Designing a minibinder for ribosomal protein uL6

The target is uL6, a protein of the large ribosomal subunit of Phenylobacterium zucineum. Its binding site is mostly helical and mixes nonpolar side chains with polar and charged ones.

Target sequence: MSRIGKKAVAVPSGVTVTIDGQTVTVKGPKGQLAWTVAEEIEVRQEGAEILLSKRDESTRAQAMWGLSRTLVNNMVVGVTQGYEQTLELVGVGYRAAMKGQALSMQLGFSHDVDVAPPAGITFATPKQTEIKISGIDKQLVGETAARIRRLRPPEPYKGKGVRYAGENVRRKEGKKK

Starting binder, 73 residues long: GFYETVQELIEMYTRYLERIERYIDEGDKKRALATLEEGARLSRAYAHPLGQDDIYDNVKKALDMLLERIRAQ

Predicted starting complex, target first:
């Protein structure tokens, strides 16, 4: 629901919101997250909504308004549903497997690449060519996925590398790399 | 080299917005536009590799509003 001068985040049942100054804490079935909203943004709870509004008409307030709403909403969704990203490994010999809770990958280097999960992140390898990254913190899930993809990003000819599931990788027809 | 946290990305974004606003306040349309274009390019270049496209979308909205302010000068 939109109001003039306000942006809203719906708070579903089962989520408890605490606002202490500029720090918003959300607690839900999957855990708890907190984030401190930029000072230019007023944040308060009204019933089943968190309302965000600009304290002034500065450019920074305008920018932080939309960003803050998005980040608070991501916390609410995170503590209720969680987030998951899937990576795909493309290329002969490119493989991933679990090593305990860590991820171990063969990506064409002279050595295996091992990655420990950050706190709050869970890895899974349903297939040797597929990595699932899960957690309640959307930003941390995204950061973790991006770091793994960066180890061997997709190349433009055969698309070999680590890609987001469904990622449109531009390829150049008929050329060898 | 890579921005390693969302906080670092937000800080970069914030610095660019502050510089653009300062140039707008000073009436320096040329530098405001140049800084806006550089900020947009860098935000896109770093946000996507970090998997933070929703942050980039909010950045773009803010930069589009600043562009309108610049053009109104």
């Amino acid at each position: 629901m939109s109001r003039i001068g306000k942006k809203a985040v719906a708070v579903p049942s089962g989520v408890t919101v605490t606002i202490d100054g500029q720090t918003v804490t959300v607690k839900g079935p999957k855990g708890q997250l907190a984030w401190t909203v930029a000072e230019e943004i007023e944040v308060r709870q009204e019933g089943a909504e968190i309302l965000l509004s600009k304290r002034d008409e500065s450019t920074r307030a305008q920018a932080m308004w939309g960003l803050s709403r998005t980040l608070v909403n991501n916390m609410v969704v995170g503590v209720t549903q969680g987030y998951e990203q899937t990576l795909e490994l493309v290329g002969v010999g490119y493989r991933a497997a679990m090593k305990g809770q860590a991820l171990s990958m063969q990506l064409g280097f002279s050595h295996d690449v091992d990655v420990a999960p950050p706190a709050g992140i869970t890895f899974a390898t349903p297939k040797q060519t597929e990595i699932k990254i899960s957690g309640i913190d959307k930003q941390l899930v995204g950061e973790t996925a991006a770091r793994i993809r960066r180890l061997r990003p997709p190349e433009p000819y055969k698309g070999k590398g680590v890609r987001y599931a469904g990622e449109n990788v531009r390829r150049k027809e008929g050329k060898k790399k | 080299g890579f921005y390693e946290t969302v906080q670092e990305l937000i800080e970069m974004y914030t610095r660019y917005l502050e510089r653009i606003e300062r140039y707008i306040d000073e009436g320096d349309k040329k530098r405001a536009l140049a800084t806006l274009e550089e900020g947009a390019r860098l935000s896109r270049a770093y946000a996507h590799p970090l998997g933070q496209d929703d942050i980039y979308d909010n950045v773009k909205k803010a930069l589009d509003m600043l562009l309108e302010r610049i053009r109104a000068q």

The binder initially meets the target mainly through helices 1 and 3. All structures and binding verdicts here come from computation, not measurement. Each variant is made from, and compared with, the parent sequence, meaning the best design so far.

Problem: Binder loop residue Q52 touches target Q139 and hydrogen-bonds to its backbone. In binder helix 3, I55 rests on target L67, while N58 lies against target G66 and L67, hydrogen-bonding to T70 and the L67 backbone. Would Q52H, I55T and N58L together disrupt binding?

Solution: Yes, predicted binding is severely disrupted, and the binder cannot be placed reliably. Threonine offers less nonpolar surface and leucine's side chain cannot hydrogen-bond, but no single mutation can be blamed.

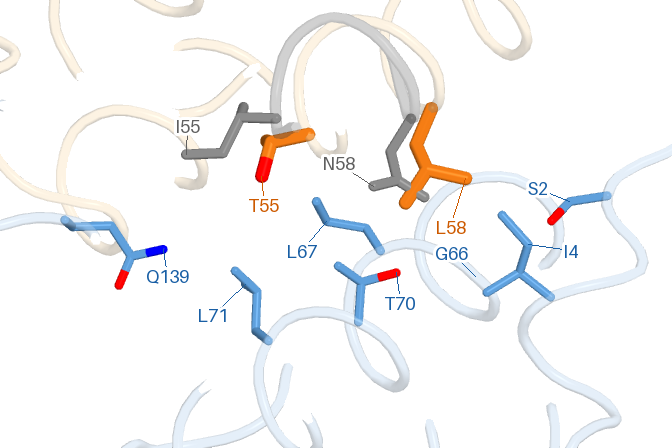
N58L and I55T near target G66, L67, T70 and L71, with old side chains gray, new ones orange and target residues blue. In every panel, a dashed line is a polar contact in that particular model; the text follows the consensus of the predictions, so the two can differ.

Problem: V6, in binder helix 1, touches target Q139, and its backbone hydrogen-bonds to target E143. Binder I55 meets target L67. Does V6G with I55L leave affinity intact?

Solution: No, predicted affinity drops, and the binding geometry is uncertain. Glycine removes a side chain and may loosen the helix, though leucine's different shape could also matter.

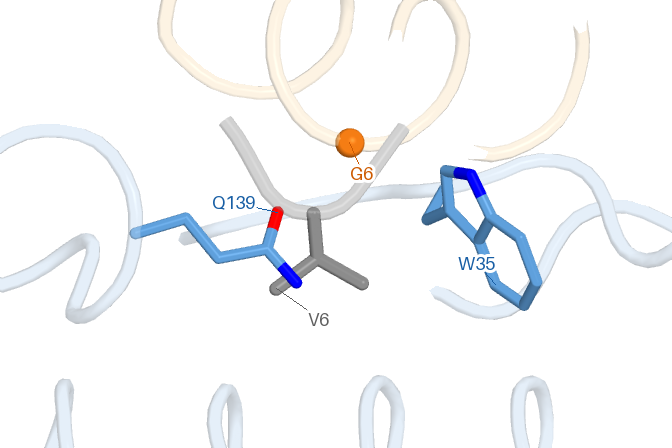
V6G with target W35 and Q139, the old binder overlaid on the new pose.

Problem: L50, in binder helix 2, only grazes target G142 and E143. What verdict would you give L50V?

Solution: Unfavourable; computed binding goes down, with no dependable pose. Such light contacts hardly explain the loss, but shorter, beta-branched valine may suit this helix less well.

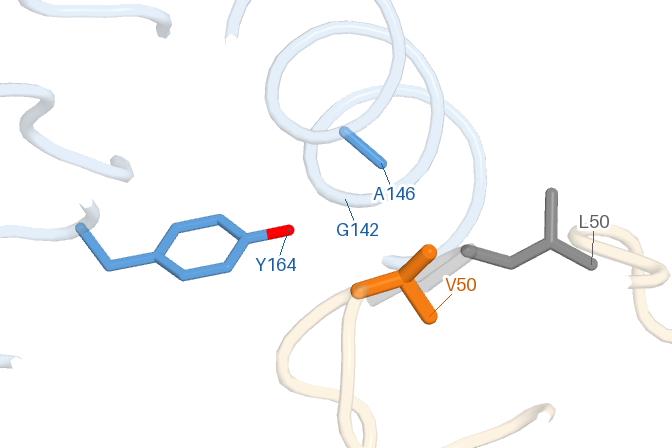
L50V with target G142, A146 and Y164.

Problem: In binder helix 1, V6 contacts target Q139 and E143, and Y13 lies against target A63 and M64. Is the variant with V6K and Y13V stronger or weaker than the parent sequence?

Solution: Weaker, by prediction, and its contacts are unresolved. Lysine may fit poorly in valine's place, or losing the aromatic ring may cost packing.

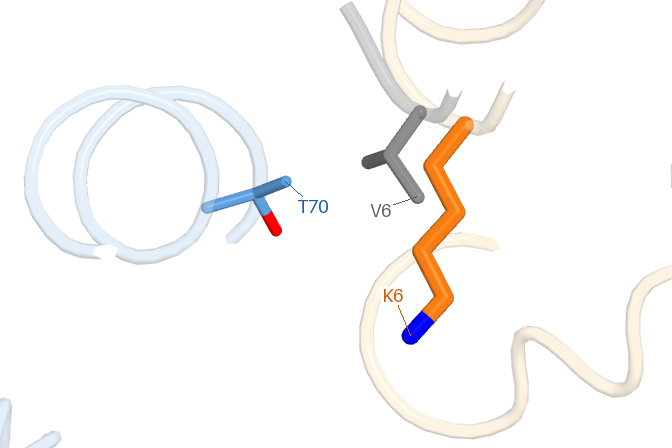
V6K with target T70, the old binder overlaid on the new pose.

Problem: Binder loop residue T5 brushes target E143, and E21 in binder helix 1 hydrogen-bonds to target T59. Would T5D with E21S disrupt binding?

Solution: Yes, modelled binding is disrupted, and no trustworthy arrangement emerges. Aspartate might repel target E143, while serine may fall short of target T59.

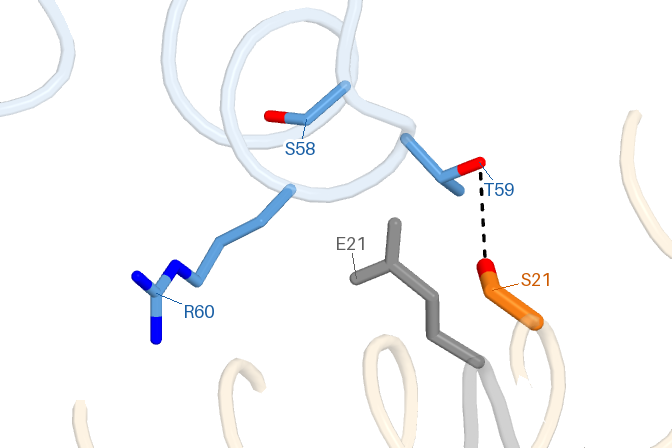
E21S with target S58, T59 and R60.

Problem: Binder loop residue F2 has no lasting target contact. In binder helix 3, D54 touches target T70, hydrogen-bonds to target N74 and forms a salt bridge with target K138, while L66 rests on target T59. Do F2D, D54Y and L66H leave affinity intact?

Solution: No, expected affinity drops, and the binder's placement is unclear. Losing the charge that pairs with target K138 is a plausible cause, although D54Y is not tested alone.

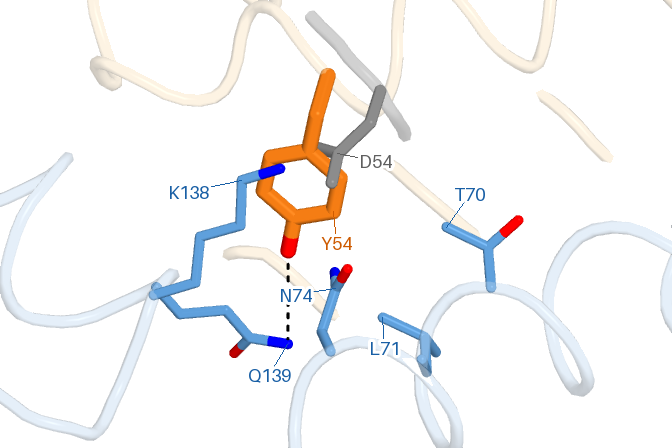
D54Y with target T70, N74 and K138.

Problem: Binder F2 has no steady partner, binder L50 skims target G142 and E143, and binder loop residue G51 lightly touches target Q85, G142 and A146. What verdict would you give F2Q, L50K and G51Y?

Solution: Unfavourable; predicted binding goes down, without a reliable pose. The loop may need glycine's flexibility, or the new lysine may be poorly accommodated. The starting binder remains the parent sequence.

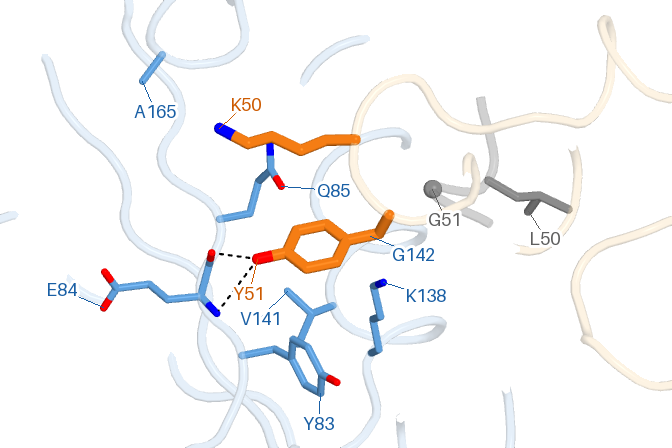
G51Y and L50K with target Q85, K138 and G142, the old binder overlaid on the new pose.

Problem: Binder F2 lacks a stable contact, binder E21 hydrogen-bonds to target T59, and binder N58 engages target G66, L67 and T70. Is the variant with F2I, E21D and N58E stronger or weaker than the parent sequence?

Solution: Stronger in the prediction, so all three mutations carry forward. Binder I2 has no steady contact, and D21 keeps the bond to target T59. Binder E58 retains the packing and the bond to target T70, but not the one to the target L67 backbone. Binder Y13 gains a hydrogen bond to the target A63 backbone, which may help, though no one mutation earns the credit.

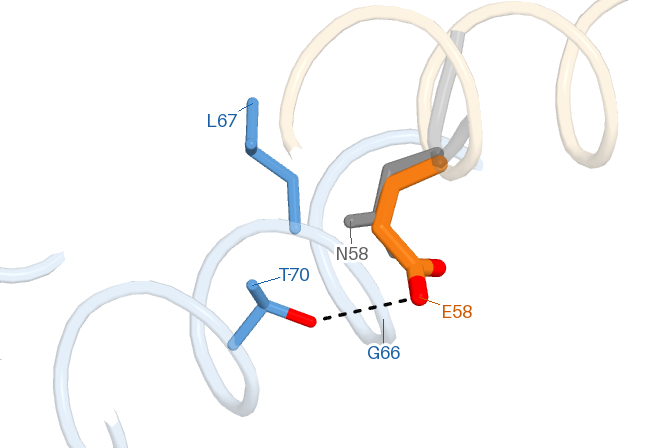
N58E with target G66, L67 and T70.

Problem: Binder loop residue Y3 makes no persistent contact, and binder D21 hydrogen-bonds to target T59. Would Y3P with D21E disrupt binding?

Solution: No, the pair enhances predicted binding and is kept. The restored binder E21 lies against target T59 and hydrogen-bonds to the target R60 backbone. Binder P3 has no steady partner, and binder Q52 and I55 lose contact with target Q139. Glutamate's reach or proline's rigidity could explain the gain.

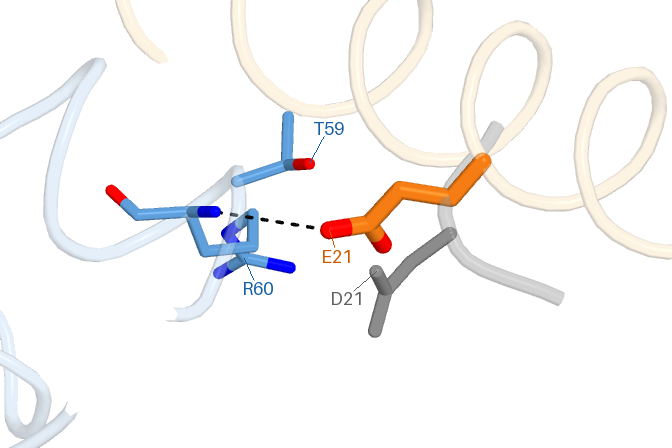
D21E with target T59 and R60.

Problem: A62, in binder helix 3, sits against target A63. Does A62K leave affinity intact?

Solution: No, computed affinity drops sharply. Binder K62 touches target T59 and A63 and hydrogen-bonds to target Q62. Contacts shift along binder helix 1, where Y13 loses its bond to target A63. A long, positive side chain probably suits this close approach poorly, even with new contacts.

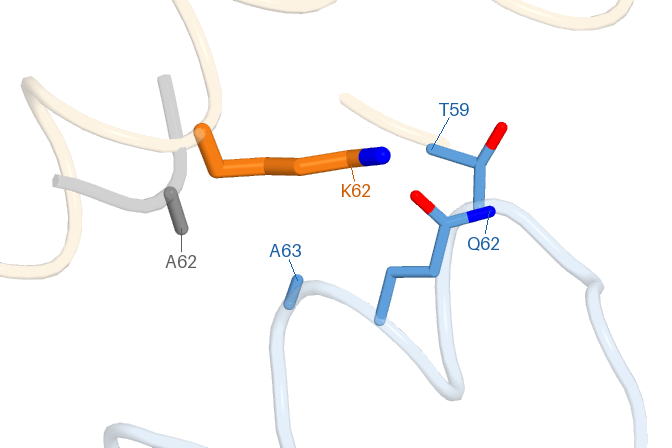
A62K with target T59, Q62 and A63.

Problem: Binder V6 contacts target Q139 and E143, binder Q52 now hydrogen-bonds to the target K138 backbone, and binder A62 meets target A63. What verdict would you give V6N, Q52S and A62F?

Solution: Unfavourable; modelled binding goes down. Binder N6 adds a hydrogen bond to target E143, binder S52 loses steady contact, and binder F62 spreads over target T59, Q62 and A63. The lost loop bond, a more polar position 6 or the bulky ring might each be responsible.

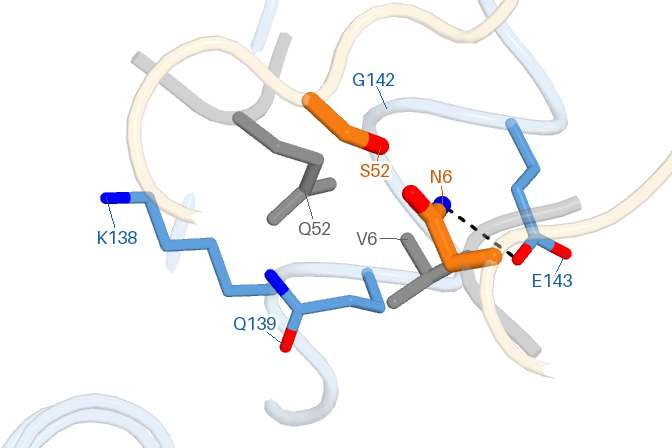
V6N and Q52S with target K138, Q139, G142 and E143.

Problem: T14, in binder helix 1, now makes only glancing contact with target R60 and M64. Is the T14E variant stronger or weaker than the parent sequence?

Solution: Neither; it is predicted to be about on par, and is not kept. Binder E14 touches target M64, and its backbone hydrogen-bonds to target R60, but binder E18 loses its salt bridge to that arginine. Gains and losses may cancel.

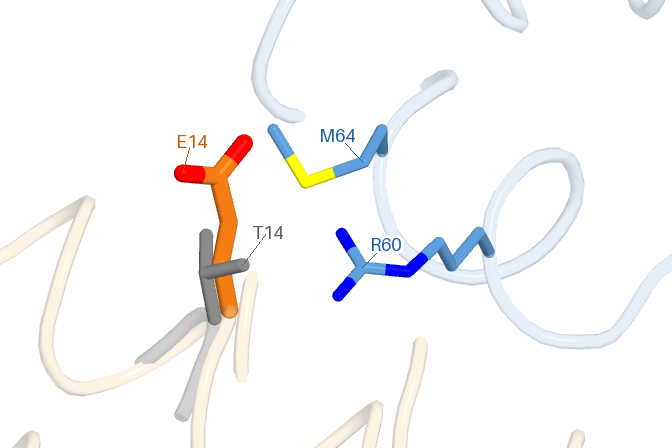
T14E with target R60 and M64.

Problem: Binder A62 still rests on target A63. Would A62V disrupt binding?

Solution: No, it enhances computed binding and joins the parent sequence. Binder V62 touches target Q62 and A63. Binder E21 and R69 gain hydrogen bonds to target T59, and binder I10 meets target L67, although binder Y13 loses contacts, including its bond to target A63. Valine seems to add nonpolar packing without lysine's charge or phenylalanine's bulk.

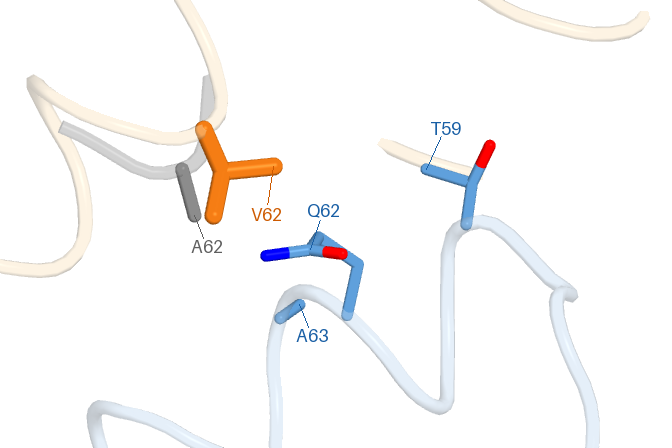
A62V with target T59, Q62 and A63.

Problem: Binder T5 leans on target E143, and binder E58 on target G66 and L67. Does T5R with E58Q leave affinity intact?

Solution: No, predicted affinity falls steeply. Binder R5 forms a salt bridge with target E143 and binder Q58 keeps its packing, but the binder's N-terminal contacts rearrange: E4 leaves target R150, and V6 loses its backbone bond to target E143. That shift, or the more positive charge near a basic site, may outweigh the salt bridge.

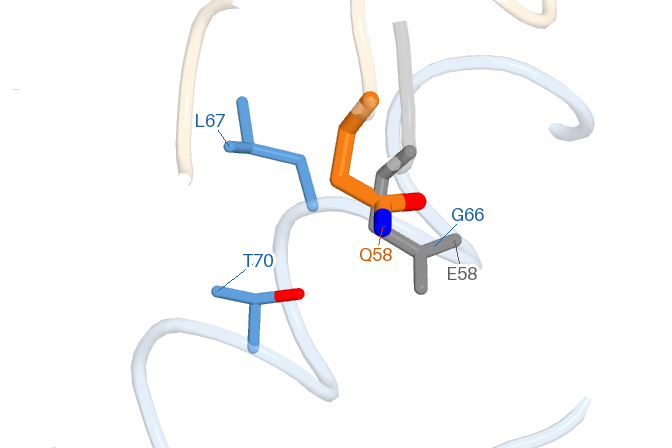
E58Q with target G66, L67 and T70.

Problem: P49, in binder helix 2, touches target Y164 and hydrogen-bonds to it through its own backbone. What verdict would you give P49E?

Solution: Favourable; predicted binding goes up, and the mutation is kept. Binder E49 preserves the backbone bond and forms a salt bridge with target R150, which binder E4 stops touching. Charge pairing likely helps, and removing proline may also relax the helix.

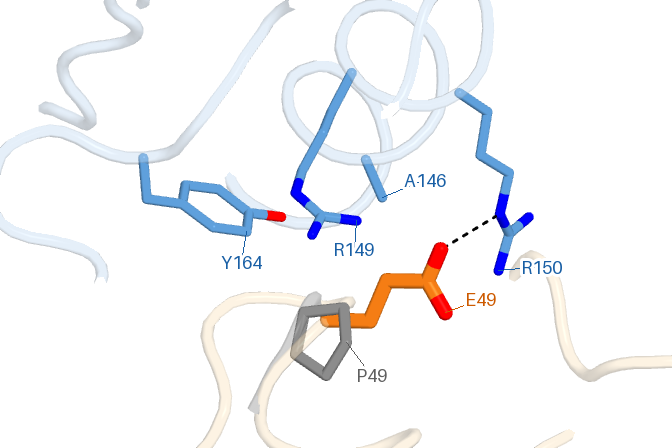
P49E with target A146, R149, R150 and Y164.

The best design overall carries F2I, Y3P, P49E, N58E and A62V. It is predicted to bind far better than the start, with a confidently modelled interface.

Final sequence: GIPETVQELIEMYTRYLERIERYIDEGDKKRALATLEEGARLSRAYAHELGQDDIYDEVKKVLDMLLERIRAQ

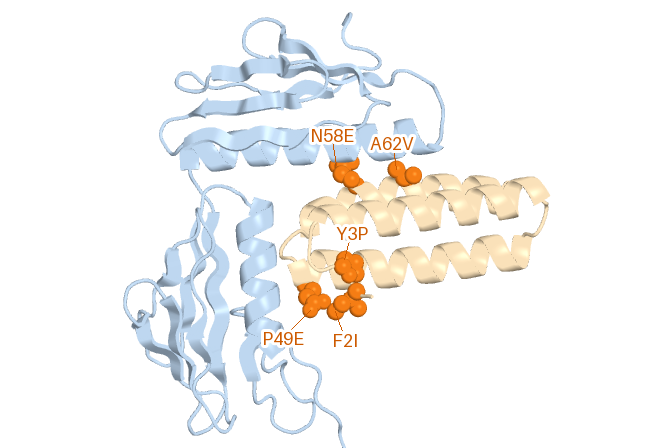
The whole final complex, with the target pale blue, the binder pale orange and side chains that differ from the start as orange spheres.

For this target, the predictions favour nonpolar packing bordered by polar contacts. Binder I10 and I55 cover target L67, binder Y13 meets target A63, and binder M65 and L66 meet target Q62 and T59 respectively. The clearest preferences come from single mutations in the binder: compact, nonpolar valine at 62, glutamate at 49 facing target R150, and leucine over valine at 50.

Combined mutations more tentatively support binder V6 against target Q139, binder D54 paired with target K138, binder E58 beside target G66 and L67, and an acidic binder residue 21 near target T59. The predictions argue against lysine at binder position 62 and, less certainly, against a large ring there or added positive charge elsewhere. An extra hydrogen bond or salt bridge is not enough reason to keep a mutation, since the rest of the interface can shift with it.